Changing a nanobody against a MoaD/ThiS family protein

The target is a MoaD/ThiS family protein from a Gammaproteobacteria bacterium.

Target sequence: MAVVILQSDFARRHTGGQTTLEVNASDYGSLLAVLDRRYPGLAVSLGVGMAVAIDGEIFPTPLLQAVGPDSEVHFLPVIGGG

Starting nanobody, numbered sequentially along the chain: EVQLVESGGGLVQAGDSLRLSCTASGRTLSGYLVAWFRQAPGKEREFVSVIFLVNGEADYADSVRGRFSISADSAKNTVYLQMNSLKPEDTAVYYCAVQDTFYGGDLPDEDAYDHWGQGTQVTVSS

The two are predicted to dock like this:
């Protein structure tokens, strides 16, 4: 199962405080769909001010990006930078 | 139970544009992954495009990227496929499909989708 890792404040507001979620998914789009089914509205909230890192590499938004059974998926705040 | 009806197919010439519609009934499509597939004569059905209706993110097969655009109108419970710069190799029956059960399948794989429309024919003459 892929492991999704969330910031503590985000998890407190959206997943009942669970910062680590196990998800069985083959790509990013399927992972988002599973998460949103489990926590309705989560996929929209994850798109606000967040970047996604899959196995340490940042991806802008590719639904078809592969996710493996040992993948770590981090949703990280995007800080506007000059 | 969701039912899907595609429309908008037809005969066009190479270089033309065409917009397909996939309208759902029985259930609202919000929260679904909706995809377009196509099947040319004598070939296996192939993935064309997908949209995640919750947040509007979309993706495409490499063969159509930059020419096709997928979108949705949630008020009409409809997903569209805008097809521009059509080529004879785009000739196929186009199907829409929806993932009702979120089991984490591979989105380009037709097995990731639970419900299918009947298809609409697109023919592009040279």
């Amino acid at each position: 199962m892929a492991v999704v890792i969330l910031q503590s404040d985000f998890a407190r507001r959206h997943t009942g405080g669970q910062t680590t979620l196990e998800v069985n998914a083959s790509d990013y789009g399927s992972l988002l769909a599973v998460l949103d089914r489990r926590y309705p509205g989560l996929a929209v909230s994850l798109g606000v001010g967040m970047a996604v890192a899959i196995d340490g590499e940042i991806f802008p938004t590719p639904l078809l990006q592969a996710v493996g059974p040992d993948s770590e998926v981090h949703f990280l705040p995007v800080i506007g930078g000059g | 139970e969701v039912q899907l009806v595609e429309s908008g197919g037809g005969l066009v010439q190479a270089g033309d544009s065409l917009r397909l519609s996939c309208t759902a009934s029985g259930r609202t499509l919000s929260g679904y992954l909706v995809a377009w597939f196509r099947q040319a004569p004598g070939k296996e059905r192939e993935f064309v495009s997908v949209i995640f209706l919750v947040n509007g993110e979309a993706d495409y097969a490499d063969s159509v990227r930059g020419r096709f655009s997928i979108s949705a109108d949630s008020a009409k419970n409809t997903v569209y496929l805008q097809m521009n710069s059509l080529k004879p190799e785009d000739t196929a029956v186009y199907y829409c499909a929806v993932q009702d059960t979120f089991y984490g399948g591979d989105l380009p794989d037709e097995d990731a989708y639970d419900h299918w429309g009947q298809g609409t024919q697109v023919t592009v003459s040279s």

All structures and all effects on binding described here come from computation, not experiment.

1. With the starting nanobody as the template, what does Leu33→Ile in CDR1 do? It is predicted to weaken binding. Both side chains rest against the target's Ala33, so the contacts do not explain the loss, though isoleucine's branch near the backbone may fit less comfortably. The template keeps leucine.

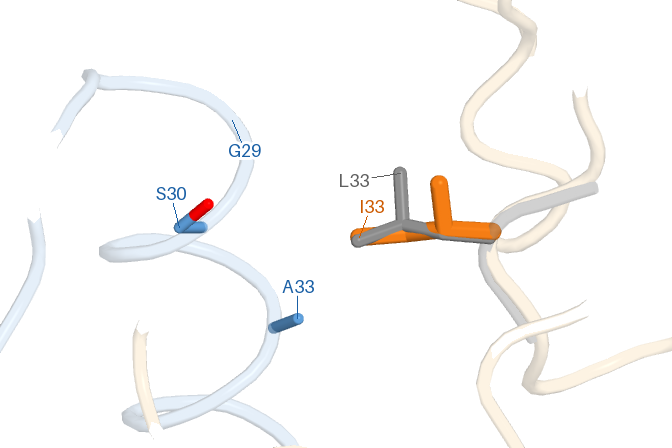
Leu33→Ile beside Gly29, Ser30 and Ala33, with the old side chain gray, the new one orange and the target's residues blue. Each close-up shows one of several predicted models, with close polar atoms joined by dashes; the text goes by what most predictions agree on, which may be fewer bonds.

2. How does a mutant with Asp59→Leu in CDR2 and Asp106→Thr in CDR3 fare? The pair is predicted to be very harmful and is dropped. No reliable complex emerges. In the template, Asp59 hydrogen-bonds to the backbone of target Leu63 and Leu64, which a leucine side chain cannot do. That loss may outweigh any relief from removing Asp106's charge near the target's Asp27.

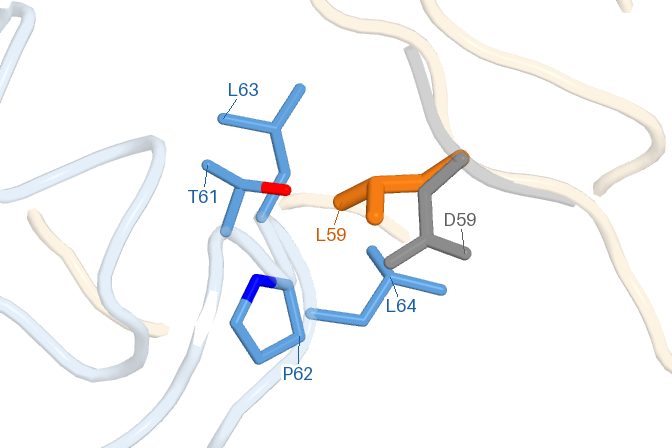
Asp59→Leu, laid onto the template's pose, near target Thr61, Pro62, Leu63 and Leu64.

3. What follows from Gly104→Ser and Leu107→Ile, both in CDR3? Predicted binding diminishes sharply, and neither is kept. The template's Gly104 hydrogen-bonds through its backbone to target Ser26, while Leu107 bonds to target Asp27 and nestles among Gly29, Leu63 and Leu64. The mutant cannot be placed with confidence, and either change could be disturbing this close fit.

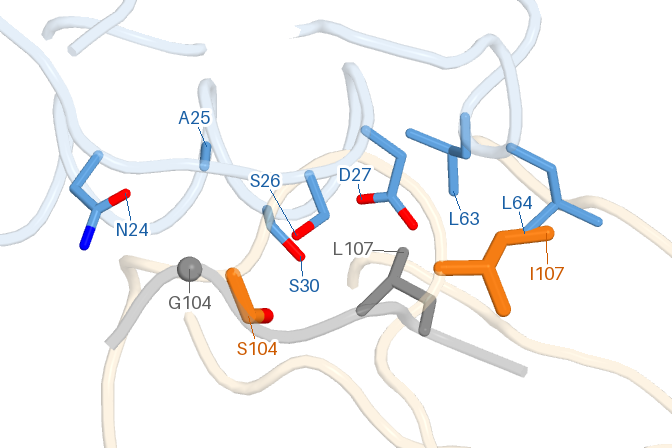
Gly104→Ser and Leu107→Ile, laid onto the template's pose, near target Ser26, Asp27, Leu63 and Leu64.

4. What is the effect of Val54→Leu in CDR2 with Phe102→Ile in CDR3? The pair is predicted to be harmless but no help, so the template stays. Leu54 meets target Asp36 as valine does. Ile102 gives up the ring's contacts with target Ala33, Val34 and Arg37, but the nanobody's Tyr32 and Tyr103 reach Ala33 and Arg37 respectively, perhaps compensating.

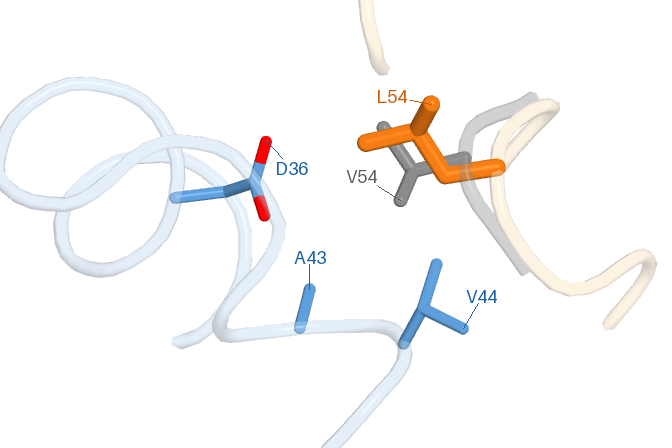
Val54→Leu with target Asp36, Ala43 and Val44.

5. What does Gly105→Lys in CDR3 do? It is predicted to strengthen binding, and this mutant becomes the template. The backbone hydrogen bond from position 105 to target Ser30 persists, and the nanobody's Asp106 gains a bond to target Ser26, while Phe102 slips off target Ala33 and Arg37. Lysine adds no direct contact of its own, so it may act by adjusting the loop or offsetting nearby negative charge.

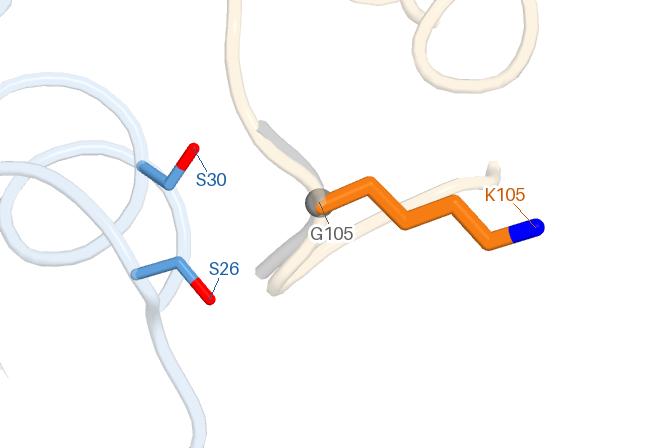
Gly105→Lys with target Ser26 and Ser30.

6. How do Ala58→Thr in CDR2 and Asp106→Pro in CDR3 affect the template? Together they are predicted to boost binding, and both are carried forward. Position 58 only grazes target Leu63, before and after. Pro106 leans on target Ser26 instead of hydrogen-bonding to it, and the nanobody's Tyr32 reaches target Arg37. Removing a negative charge beside target Asp27 and stiffening the loop are plausible benefits, though neither change is tested alone.

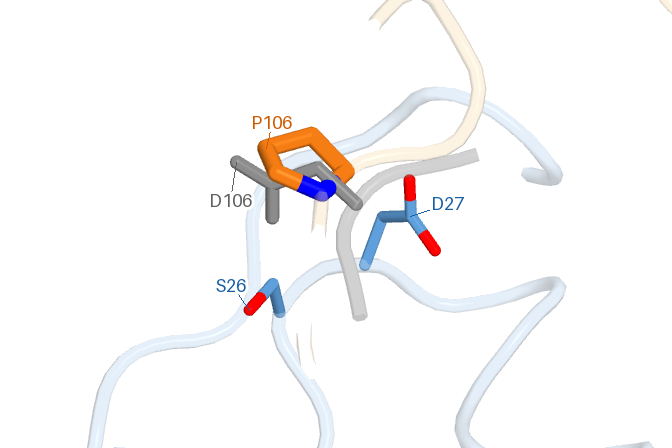
Asp106→Pro with target Ser26 and Asp27.

7. What about Asp114→Asn, late in CDR3? Predicted binding is about the same, and the change is not adopted. Neither residue stays in touch with the target, so this charge probably lies too far away to matter.

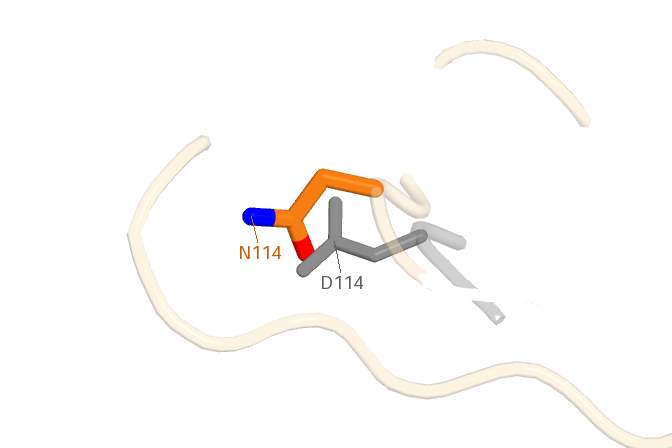
Asp114→Asn, with no target residue close enough to draw.

8. What happens with Glu57→Met and Asp59→Leu in CDR2? The mutant is predicted to weaken binding greatly and is discarded. It yields no dependable model of the complex. The template's Glu57 lies against target Leu63, where methionine might seem at home, but Leu59 again removes the bonds to the backbone of target Leu63 and Leu64. Both mutants carrying Leu59 fail this way, making it the likelier culprit.

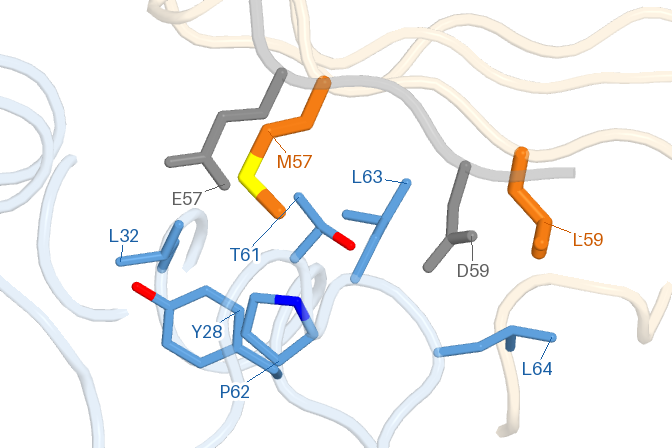
Glu57→Met and Asp59→Leu near target Tyr28, Leu32, Leu63 and Leu64.

9. What does Phe52→Asn in CDR2 do? This change is predicted to be harmful, so phenylalanine stays. The ring covers a nonpolar patch formed by target Leu32, Ala33, Ala43 and Leu63. Asparagine retains only Leu63 and adds a hydrogen bond to the backbone of target Gly29. The nanobody's Val54 takes over the rest of the patch, but Asp59 loses its hydrogen bonds, suggesting that the ring also keeps CDR2 in position.

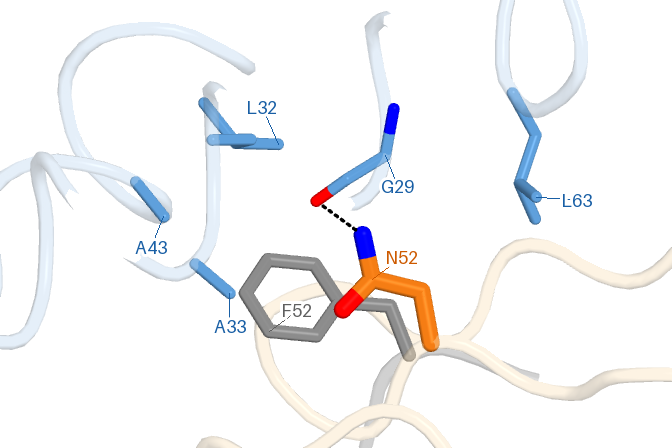
Phe52→Asn with target Gly29, Leu32, Ala33, Ala43 and Leu63.

10. How does a mutant combining Phe102→Ala and Leu107→Phe in CDR3 fare? It is predicted to diminish binding severely and is set aside. Its placement on the target is uncertain. In this template Phe102 has no lasting contact, whereas Leu107 fits against target Asp27, Gly29 and Leu64. Crowding by the larger ring at 107 is therefore the more likely cause.

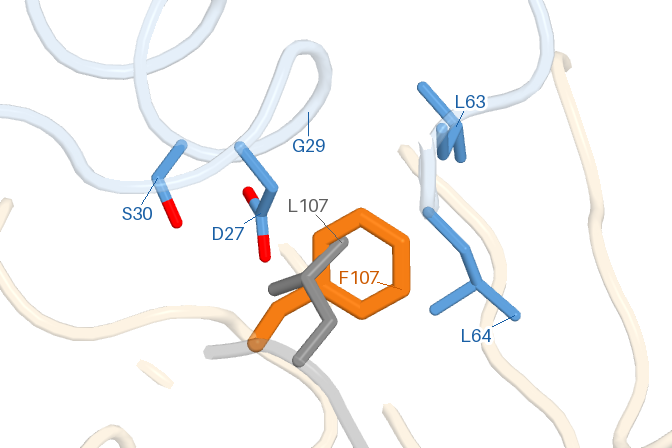
Leu107→Phe with target Asp27, Gly29, Ser30, Leu63 and Leu64.

11. What comes of Phe52→Tyr in CDR2 with Phe102→Gly and Tyr103→Asn in CDR3? The combination is predicted to be helpful and becomes the template. Tyr52 still covers target Leu32, Ala33 and Ala43, though not Leu63. The rings removed from CDR3 have no persistent contacts to lose. Gly102 now hydrogen-bonds through its backbone to target Arg37, replacing contacts from the nanobody's Asp100 and Tyr32, and Asn103 brushes target Val34 and Arg37.

Nearby, Gly104 gains a backbone bond to target Ser26, and Leu107 reaches target Ser30. A less bulky CDR3 may settle closer, but no single change can take the credit.

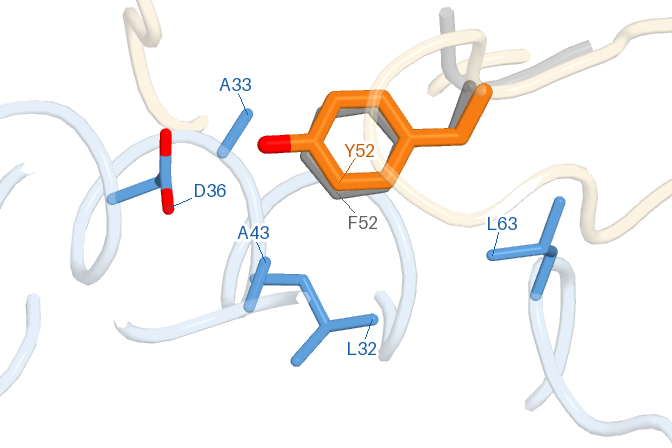
Phe52→Tyr with target Leu32, Ala33, Asp36, Ala43 and Leu63.

12. What is the effect of Tyr52→His? Binding is predicted to weaken, and tyrosine is retained. Histidine touches target Leu32 and Leu63 but leaves Ala33 and Ala43. The nanobody's Val54 picks up target Val44, while Asp59 loses its bond to target Leu63. A smaller, more polar ring seems to cover this patch less well.

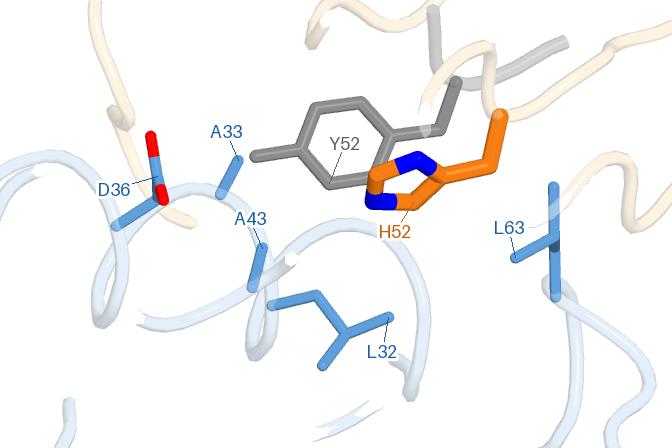
Tyr52→His with target Leu32, Ala33, Asp36, Ala43 and Leu63.

13. And Tyr52→Ser? It is predicted to be very harmful, leaving the template as it is. Serine abandons the patch and merely skims target Leu63. The nanobody's Tyr32 and Leu33 find new contacts, but Asp59 and Gly102 lose their hydrogen bonds to the target. Without a large side chain at 52, the nanobody apparently sits differently.

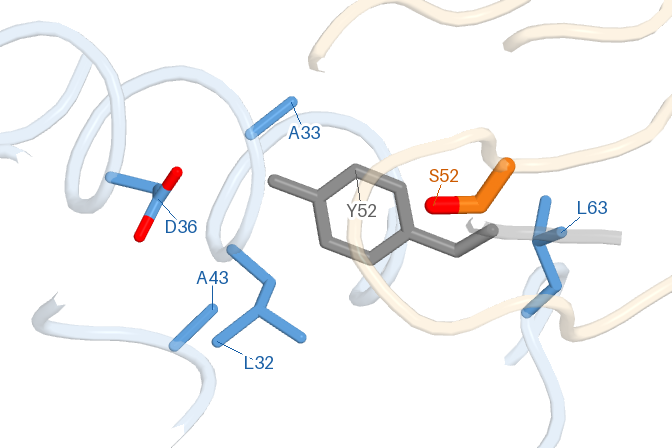
Tyr52→Ser with target Leu32, Ala33, Asp36, Ala43 and Leu63.

14. What do Tyr32→Gly in CDR1 and Pro108→Thr in CDR3 do? They are predicted to be neutral and are not taken up. The nanobody's Tyr32 has no regular partner in this template, and Thr108 lies against target Leu64 as proline does. That contact does not seem to require proline's ring.

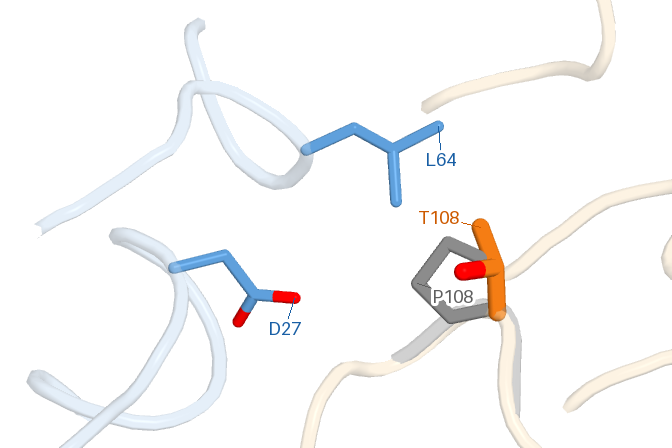
Pro108→Thr with target Asp27 and Leu64.

15. How does Gly31→Lys in CDR1 fare? It is predicted to be harmless, with no gain, so glycine stays. Neither residue engages the target, and the added charge presumably faces solvent.

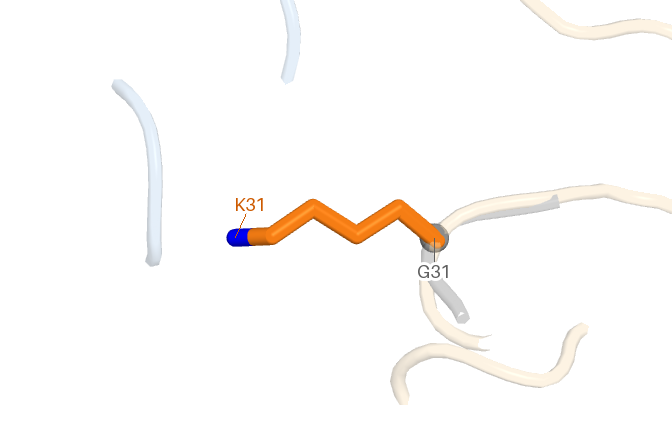
Gly31→Lys, with no target residue close enough to draw.

16. What follows from Leu33→Gly in CDR1? This is predicted to diminish binding greatly and is rejected. Leucine only lightly touches target Gly29 and Ala33, yet without it the nanobody's Tyr52 loses target Ala43, Asp59 its bond to Leu63, and Gly102 its bond to Arg37. New contacts from Lys105 and Leu107 do not make up for this. Leucine may brace the neighboring loops, a role that needs the right shape, given the isoleucine result.

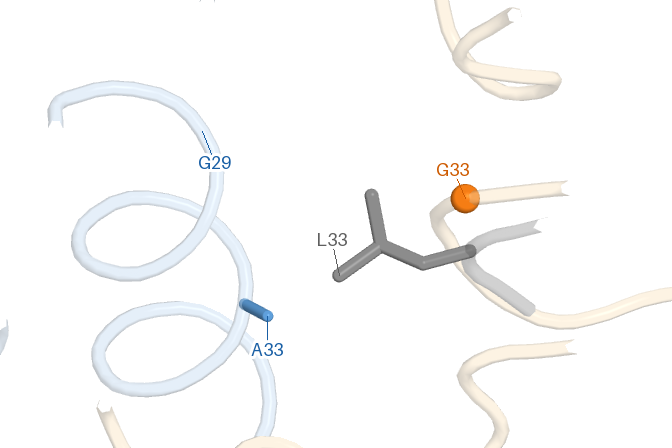
Leu33→Gly with target Gly29 and Ala33.

17. What happens with Thr101→Val, Asn103→Asp and Gly104→Phe in CDR3? The mutant is predicted to weaken binding markedly, and none of its changes is kept. Val101 grazes target Arg37 as threonine does, while Asp103 shifts from target Val34 and Arg37 toward Ser30. Phe104 preserves the bonds to target Ser26 and adds contact with Asn24. However, Gly102 loses its bond to Arg37, and Leu107 leaves Ser30. The loop seems displaced, though which change is responsible is unclear.

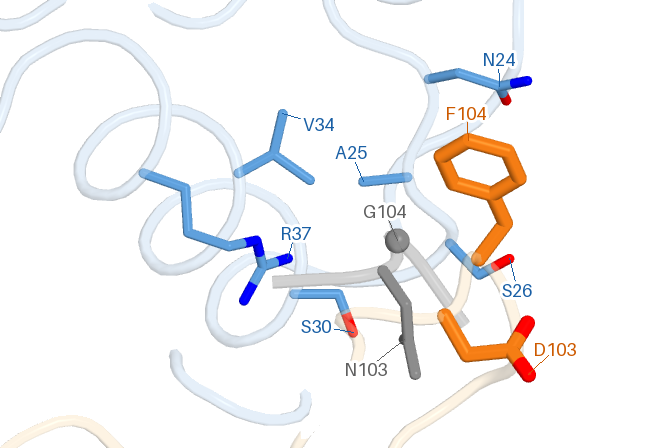
Gly104→Phe and Asn103→Asp near target Asn24, Ser26, Ser30, Val34 and Arg37.

18. What is the result of Tyr52→Val and Asp59→Thr in CDR2 with Gln99→Thr in CDR3? The three are predicted to be very harmful together and are dropped. Val52 leaves the tyrosine's patch for target Leu63. Thr59 still touches target Leu63 and Leu64 but lacks aspartate's hydrogen bonds, and Thr99 loses a faint contact with target Ala33. Phe47 also parts from target Leu64, and Gly102 from Arg37. Either CDR2 change could account for much of the loss.

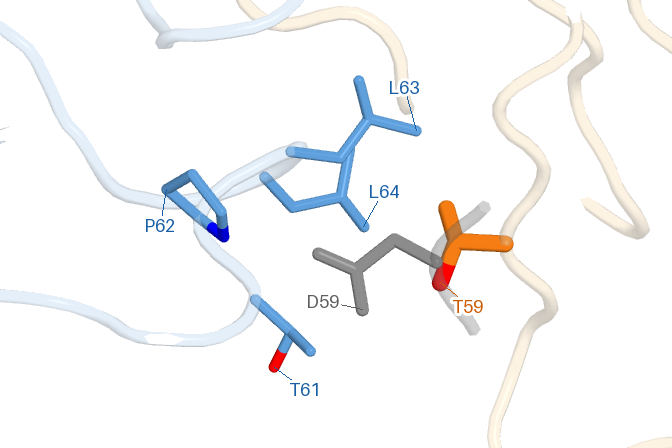
Asp59→Thr with target Thr61, Pro62, Leu63 and Leu64.

The best design overall is mutant 11, which carries Phe52→Tyr, Ala58→Thr, Phe102→Gly, Tyr103→Asn, Gly105→Lys and Asp106→Pro. It is predicted to bind far better than the starting nanobody, with moderate confidence in the modelled interface.

Final sequence: EVQLVESGGGLVQAGDSLRLSCTASGRTLSGYLVAWFRQAPGKEREFVSVIYLVNGETDYADSVRGRFSISADSAKNTVYLQMNSLKPEDTAVYYCAVQDTGNGKPLPDEDAYDHWGQGTQVTVSS

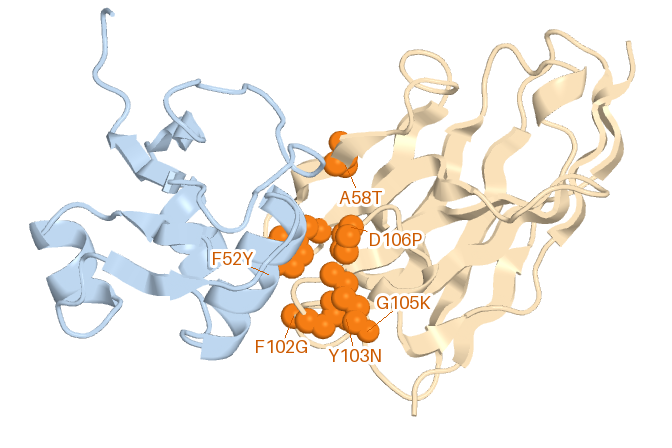
The final complex, with the target pale blue, the nanobody pale orange and the side chains that differ from the start as orange spheres.

What does this target want from a binder? The predictions favor a large aromatic side chain, tyrosine or phenylalanine, at nanobody position 52 over target Leu32, Ala33 and Ala43. They also favor aspartate at 59, bonded to the backbone of target Leu63 and Leu64, with Phe47, Glu57 and Pro108 gathered around those leucines. Leucine is preferred at 33, apparently as a support, and at 107, against target Asp27, Gly29, Ser30 and Leu64.

In CDR3, the favored loop binds largely through its backbone, with Gly102 reaching target Arg37, Gly104 reaching Ser26 and Leu107 reaching Asp27. Lysine suits position 105, and the best design has uncharged proline at 106, near target Asp27.

The predictions argue against small or polar residues at 52, isoleucine or glycine at 33, and replacing Asp59, Gly104 or Leu107, although those three are altered only alongside other changes. The changes tried at nanobody positions 31, 32, 108 and 114 make little predicted difference.